The target is the CBM20 domain of 4-alpha-glucanotransferase DPE2 from Oryza sativa subsp. japonica.

Target sequence: KKSLNTVTLVFKLPYYTQWGQSLLIAGSEPALGSWNVKQGLSLSPVHQGNELIWSGRVSVATGFTCQYNYYVVDDNKNVLRSESGEKRKLVLPEGVQDGDVVEIRDWWQ

Starting nanobody, numbered sequentially along the chain: QVQLQESGGGLVQPGSSLRLSCAASGFTFGIYRMHWVRQAPGKGPEWVSSINKDGSEINYATSVKGRFSISRDNPSKTLYLQMNSLRPEDSAVYYCAAEEYFPGPGTDIVVIYRGQGTQVTVSS

Predicted starting complex, target first:
Amino acid sequence: KKSLNTVTLVFKLPYYTQWGQSLLIAGSEPALGSWNVKQGLSLSPVHQGNELIWSGRVSVATGFTCQYNYYVVDDNKNVLRSESGEKRKLVLPEGVQDGDVVEIRDWWQ
Amino acid sequence: QVQLQESGGGLVQPGSSLRLSCAASGFTFGIYRMHWVRQAPGKGPEWVSSINKDGSEINYATSVKGRFSISRDNPSKTLYLQMNSLRPEDSAVYYCAAEEYFPGPGTDIVVIYRGQGTQVTVSS
Repeated sequence: KKSLNTVTLVFKLPYYTQWGQSLLIAGSEPALGSWNVKQGLSLSPVHQGNELIWSGRVSVATGFTCQYNYYVVDDNKNVLRSESGEKRKLVLPEGVQDGDVVEIRDWWQ
Repeated sequence: QVQLQESGGGLVQPGSSLRLSCAASGFTFGIYRMHWVRQAPGKGPEWVSSINKDGSEINYATSVKGRFSISRDNPSKTLYLQMNSLRPEDSAVYYCAAEEYFPGPGTDIVVIYRGQGTQVTVSS
């Protein structure tokens, strides 16, 4: 079945991890685990040249807005490191339509 | 509002050529990087080609390199894809896409706007 009025979010974060570590997003909305790290969006590593890019995708409604942060976790999703400062805010640009892709390029802060 | 209308698809035999067009409106076409993306039934989207604002940077997916040619005509706000030596595996819905870049402190947002697509079917 085809979903209507949805967009694909693609998160990308350059981050070097040690063995046994991975990246995860937790955020305010259910699609990002409602701030429960165990239910967050697990990211996958992709090597791009000399960089390690952690990436994850999720489909959301066209009017989606949220707060979120990145977390470094171990294999059991225990938090090893979290971003400092205020939670990130995501508001989709005006004019985003059904079927569009929104790539969110972040840097660890 | 970004609007993109693809056209020129159809049913053709292997080895045929086809030229796709994409009419753009609602934005300043001549400053945007443009793309063609295709999606076959049951598969994820596949990037095909890109062209920067003045045509000085053109890239192709390996699967189409040497057979497809992207071009743009900024005065008429039109993007083109010339497809030669078509194969059955080129069958897909082809989407014209515009890339809008929103830089910011700590986060960059890139929106990929696309049209409704045009169907290309290569079948004997």

All structures and changes in binding described here are computed predictions, not laboratory measurements.

The first variant, D108->E in the binder's CDR3, is predicted to be neutral. Both residues form a backbone hydrogen bond with target R105 and rest against target W107. The longer glutamate also lies along that arginine and forms a salt bridge with it. Such a bridge may only repay the cost of shedding water and ordering flexible side chains. The starting design remains the parent.

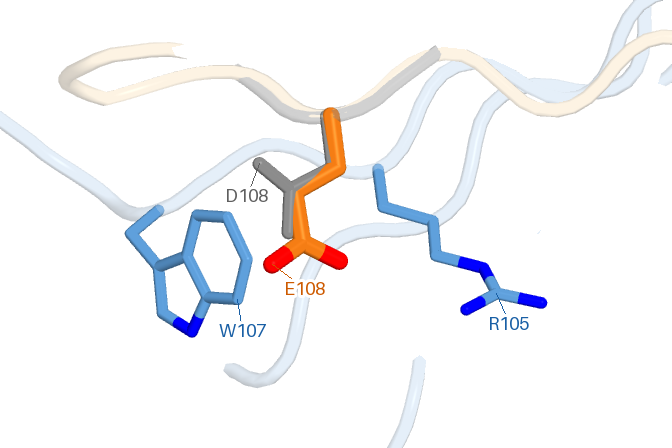
D108->E beside target R105 and W107, with the old side chain in gray, the new one in orange and target residues in blue. Only one of the repeated predictions is pictured each time, with dashes for its possible hydrogen bonds; only those that persist from model to model count as bonds in the text.

Combining F102->L, I112->M and Y113->K in CDR3 leaves predicted binding essentially unchanged. Leucine keeps the phenylalanine's contact with target P93, and methionine keeps the isoleucine's contacts with target V101. Where the tyrosine only grazes the target, lysine bonds to the backbone of target G95 and pairs with target D100. Binder T107, however, loses its hydrogen bond to target R88. Gains and losses may cancel, and the parent is retained.

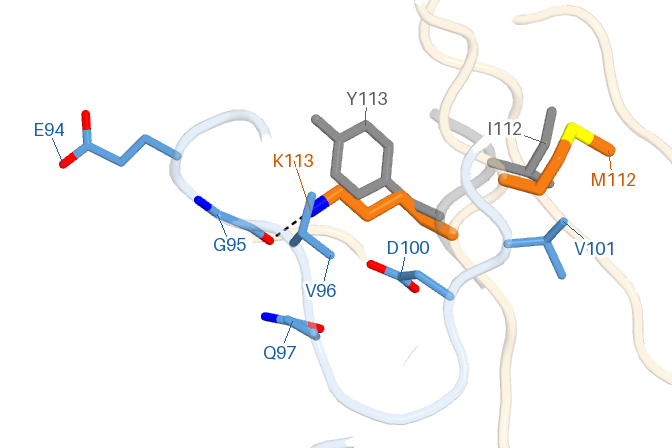
Y113->K and I112->M, with target G95, D100 and V101.

S56->T in CDR2, together with E100->N and G106->N in CDR3, is predicted to be deleterious. Binder positions 56 and 100 make no lasting contact before or after. The glycine shares a backbone hydrogen bond with target W107 that asparagine does not keep, and binder V111 loses contact with target P93. The loop may be less well seated, although no single change can be blamed.

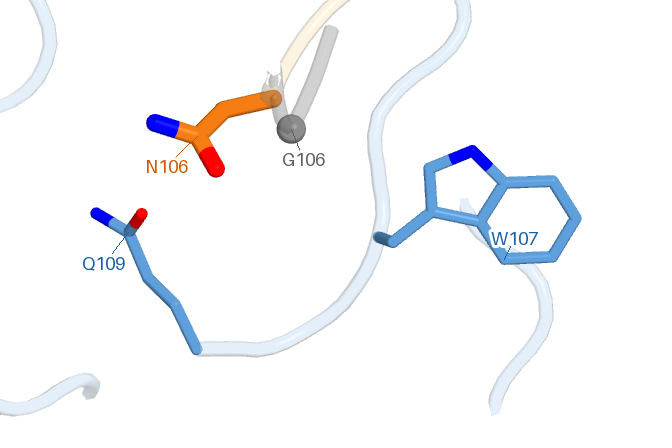
G106->N near target W107 and Q109.

With Y101->L, P105->R and G106->L in CDR3, predicted binding is slightly improved. Neither L101 nor R105 of the binder engages the target steadily. Binder L106 trades the backbone bond to target W107 for contact with target Q109, so that bond appears dispensable. The small gain could come from the new packing or from altered loop shape once proline and glycine are gone. All three changes enter the parent.

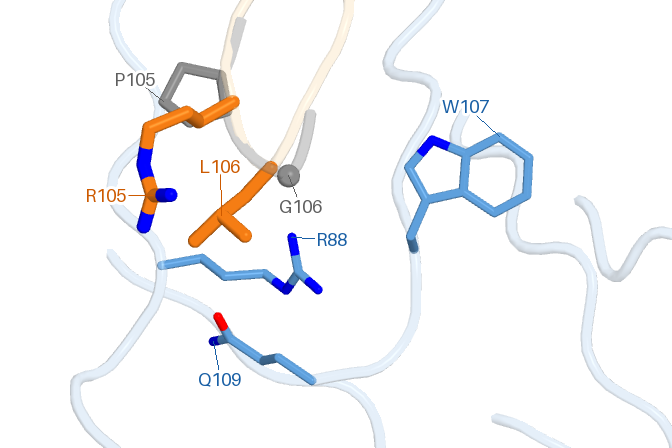
G106->L and P105->R, with target R88, W107 and Q109.

A variant carrying G30->I in CDR1 and D108->E and I112->V in CDR3 has reduced predicted binding. Binder residue 30 stays out of the interface, valine preserves the backbone bond to target V101, and glutamate again forms a salt bridge with target R105. Binder Q1 ceases to lie against target Q97, but the contacts do not clearly explain the decline.

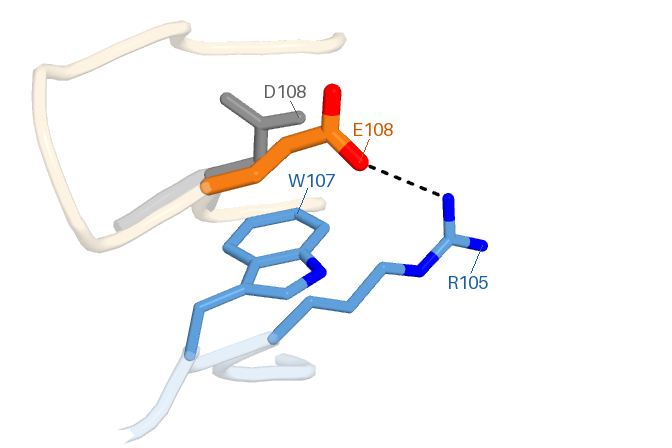
D108->E alongside target R105 and W107.

The CDR3 changes L106->M, I109->W and I112->Y are together predicted to be beneficial. Methionine meets target Q109 as leucine does. At binder position 109, isoleucine reaches only target P93, whereas tryptophan spreads over target L90, V91, P93, V102 and I104, a nonpolar patch suited to a broad ring. Binder Y112 keeps the backbone bond to target V101, lies against target V101 and E103, and hydrogen bonds to the latter. Both aromatic residues plausibly help by burying more surface. This variant becomes the parent.

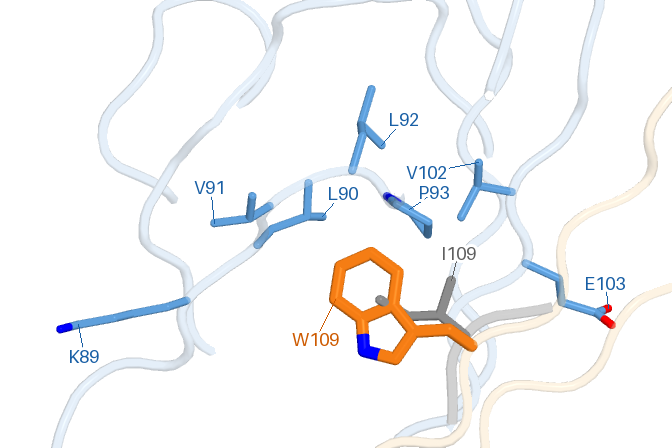
I109->W among target L90, V91, P93 and V102.

T107->G, alone in CDR3, reduces predicted binding. The threonine hydrogen bonds to target R88 and D106 and sits against the aspartate. Glycine has no side chain to do either and only brushes the surface, while the neighboring binder residues M106, D108 and W109 also lose contacts. The threonine therefore seems both to engage the charged pair and to steady this stretch of the loop.

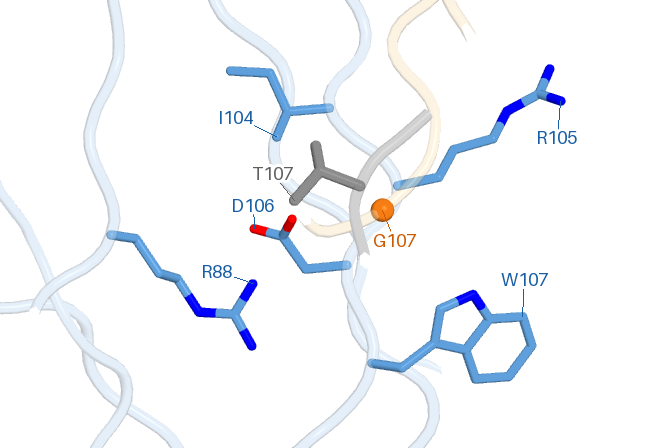
T107->G with target R88, R105, D106 and W107.

At the same position, T107->Q is predicted to be strongly deleterious. No reliable bound arrangement emerges, so the glutamine's contacts cannot be read. Its amide can form hydrogen bonds but lies farther from the backbone than the threonine hydroxyl. The site at target R88 and D106 probably calls for a particular geometry as well as polarity.

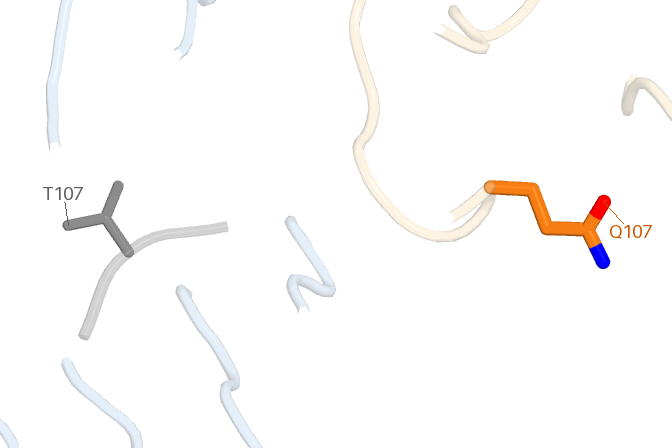
T107->Q, with the old binder laid onto the new pose and no target residue close enough to be drawn.

Under the CDR3 reversion Y112->I, predicted binding is greatly reduced. The change removes the ring that covers target V101 and E103, along with its hydroxyl, and the binder can no longer be placed with confidence. The tyrosine evidently matters in this parent. Since earlier designs dock with isoleucine here, the size of the loss may depend on the surrounding loop sequence.

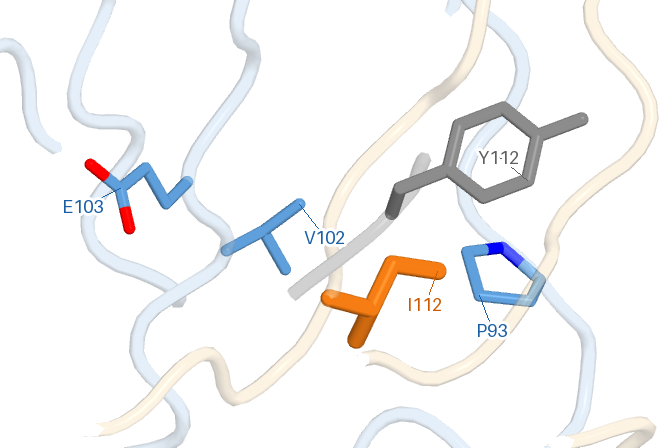
Y112->I, with the old binder superimposed on the new pose, near target P93, V102 and E103.

Making M106->N, T107->S and Y112->I together also reduces predicted binding sharply. Asparagine hydrogen bonds to target Q109 and restores the backbone bond to target W107. Serine still touches target D106 but, despite its hydroxyl, makes neither of the threonine's hydrogen bonds, which suggests that threonine's methyl group helps orient the hydroxyl. Isoleucine gives up target E103, and its effect alone could account for the outcome.

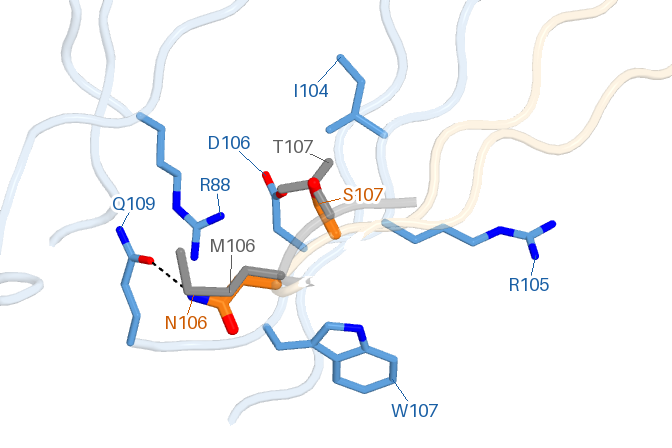
M106->N and T107->S, with target R88, D106, W107 and Q109.

V110->H in CDR3 is predicted to be deleterious. Histidine, like valine, bonds through its backbone to target E103 and leans on target R105. Elsewhere, binder D108 stops packing against that arginine, and binder R114 comes near the like charge of target K2. Because this segment pairs with a target strand, valine's preference for an extended backbone may be what is missed.

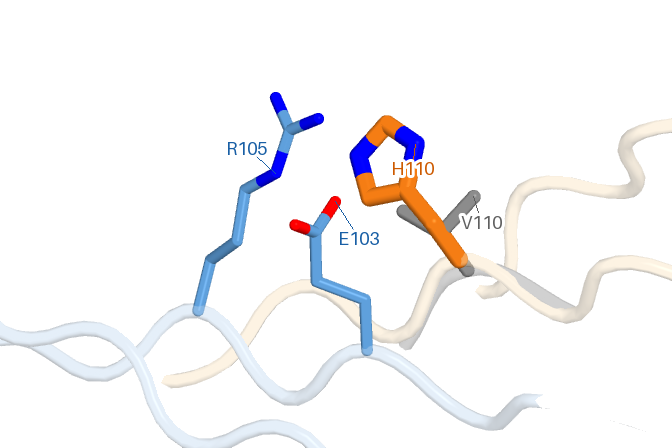
V110->H next to target E103 and R105.

With M106->Q, predicted binding is about unchanged. Methionine rests on target Q109, whereas glutamine makes only glancing contact there. Binder V111 also shifts, gaining target V102 and losing target P93. The methionine's contact thus seems to contribute little, though M106 stays in the parent.

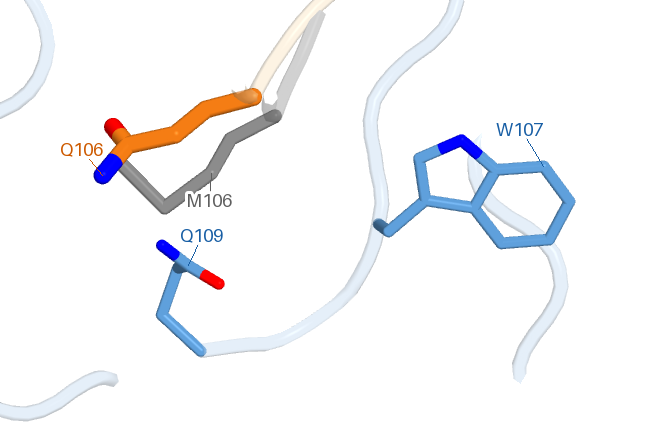
M106->Q beside target W107 and Q109.

The combination of T107->R, D108->E and V110->I is predicted to be highly deleterious. The modelled complex is too uncertain to assign contacts. Arginine removes the threonine hydroxyl and would bring a long, positive side chain toward target R88. That is a plausible cause, given the other replacements at binder position 107, but this variant does not isolate it.

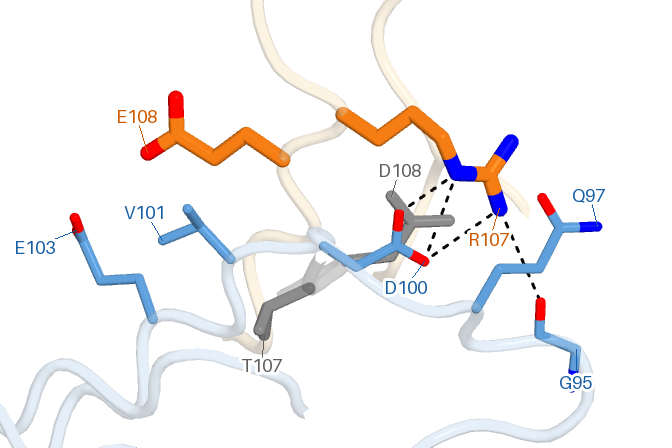
T107->R and D108->E, with the old binder overlaid on the new pose, near target Q97, D100, V101 and E103.

W109->Y in CDR3 improves predicted binding. Tyrosine keeps the contacts with target P93, V102 and I104 and relinquishes target L90 and V91. Binder V111 regains target V102, so the smaller ring may cover the core of the patch while letting its neighbor settle. Binder Y112 loses its hydrogen bond to target E103, implying that this bond is not essential to its role. Y109 is carried into the parent.

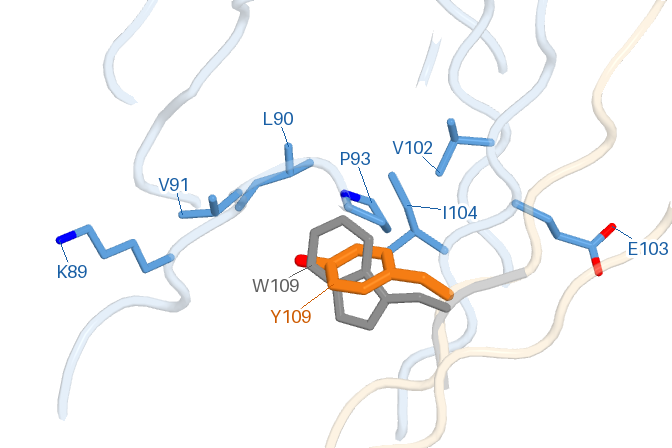
W109->Y among target L90, V91, P93, V102 and I104.

For the variant with M106->Y, T107->D and Y109->V, predicted binding is reduced. The new tyrosine only skims target Q109 and its surroundings. Aspartate loses the threonine's hydrogen bonds and sets a negative charge beside target D106. Valine reaches target P93 but not V102 or I104. Charge repulsion and poorer coverage of the nonpolar patch are both likely contributors.

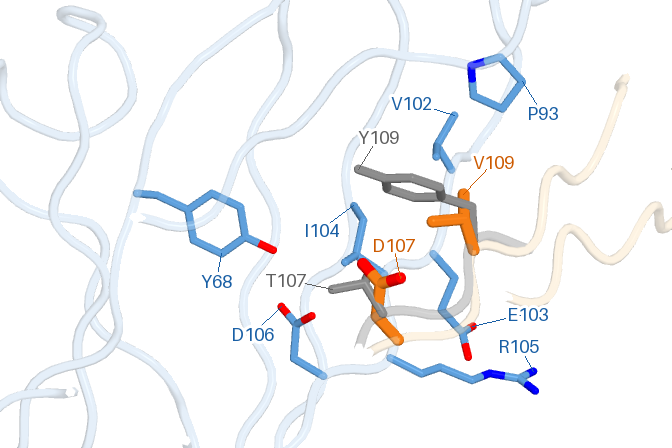
Y109->V and T107->D, with target P93, V102, I104 and D106.

Taken together, F102->Y, V110->Y and V111->L in CDR3 are predicted to be strongly deleterious. The tyrosines preserve the contacts of the residues they replace, the first with target P93 and the second with target E103 and R105. Leucine keeps target V96 but exchanges target P93 and V102 for G95 and D100. It may fit the nonpolar site less well than compact valine, although the added bulk at binder position 110 could also matter.

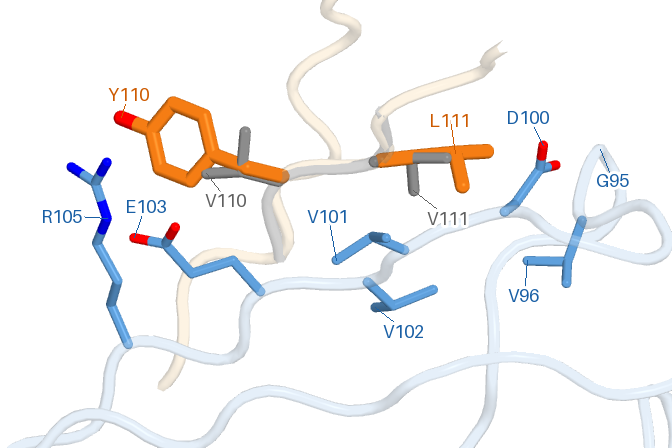
V111->L and V110->Y, with target V96, D100, V102 and R105.

Restoring the starting residues through M106->G, Y109->I and Y112->I greatly reduces predicted binding. Glycine recovers the backbone bond to target W107, and binder I112 holds on to target V101. However, neither I109 nor V111 of the binder now contacts target V102. The recovered bond apparently cannot make up for removing both aromatic rings.

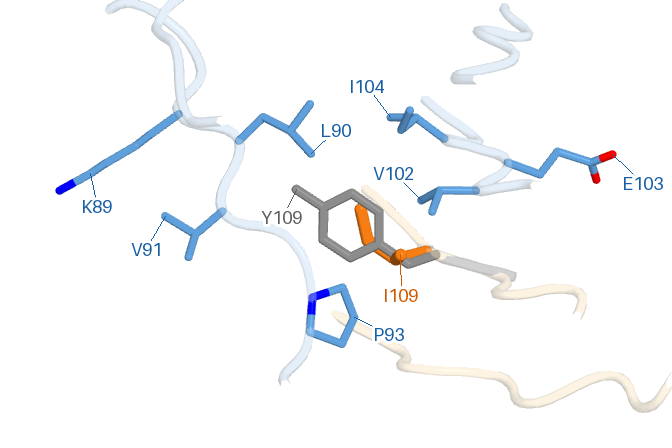
Y109->I near target P93, V102 and I104.

Y113->K, alone at the end of CDR3, is predicted to be deleterious. In this parent the tyrosine lies against target D100. Lysine keeps that contact and adds a salt bridge to it and a hydrogen bond to the backbone of target G95. Meanwhile, the binder's framework residue R114 loses its hydrogen bonds to target G99 and D100. The new interactions may be worth less than those they displace, and the change is not kept.

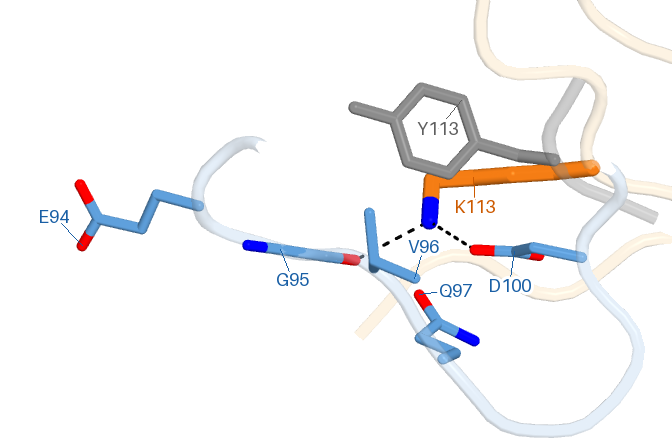
Y113->K with target G95, Q97 and D100.

The best design overall carries Y101->L, P105->R, G106->M, I109->Y and I112->Y relative to the start. Its predicted binding is greatly improved, and its interface is modelled with confidence.

Final sequence: QVQLQESGGGLVQPGSSLRLSCAASGFTFGIYRMHWVRQAPGKGPEWVSSINKDGSEINYATSVKGRFSISRDNPSKTLYLQMNSLRPEDSAVYYCAAEELFPGRMTDYVVYYRGQGTQVTVSS

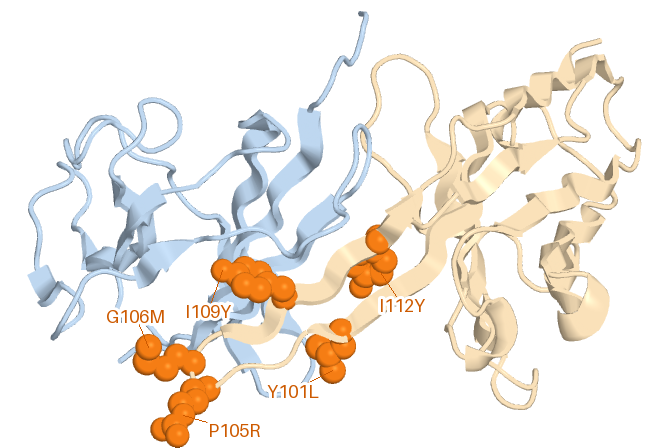
The whole final complex, with the target in pale blue, the binder in pale orange and side chains that differ from the start as orange spheres.

The predictions favor a CDR3 that runs as a strand alongside the target's own, with binder residues 108, 110 and 112 bonded through the backbone to target R105, E103 and V101. On that strand they favor threonine at binder position 107, whose short polar side chain engages target R88 and D106. They favor an aromatic ring at binder position 109, tyrosine over tryptophan, to cover target P93, V102 and I104, and another tyrosine at binder position 112 against target V101. Compact valines fare best among the residues tried at binder positions 110 and 111, although the evidence for 111 comes only from a combined change. Binder position 106 is more permissive, accepting methionine or glutamine about equally.

The changes to avoid, by these predictions, are removing, lengthening or charging the side chain at binder position 107, replacing the rings at 109 and 112 with branched aliphatic residues, and adding bulk at 110 and 111. New salt bridges to target R105 or D100 bring no predicted gain, so this target appears to reward close-fitting side chains on a well-paired backbone more than added charge.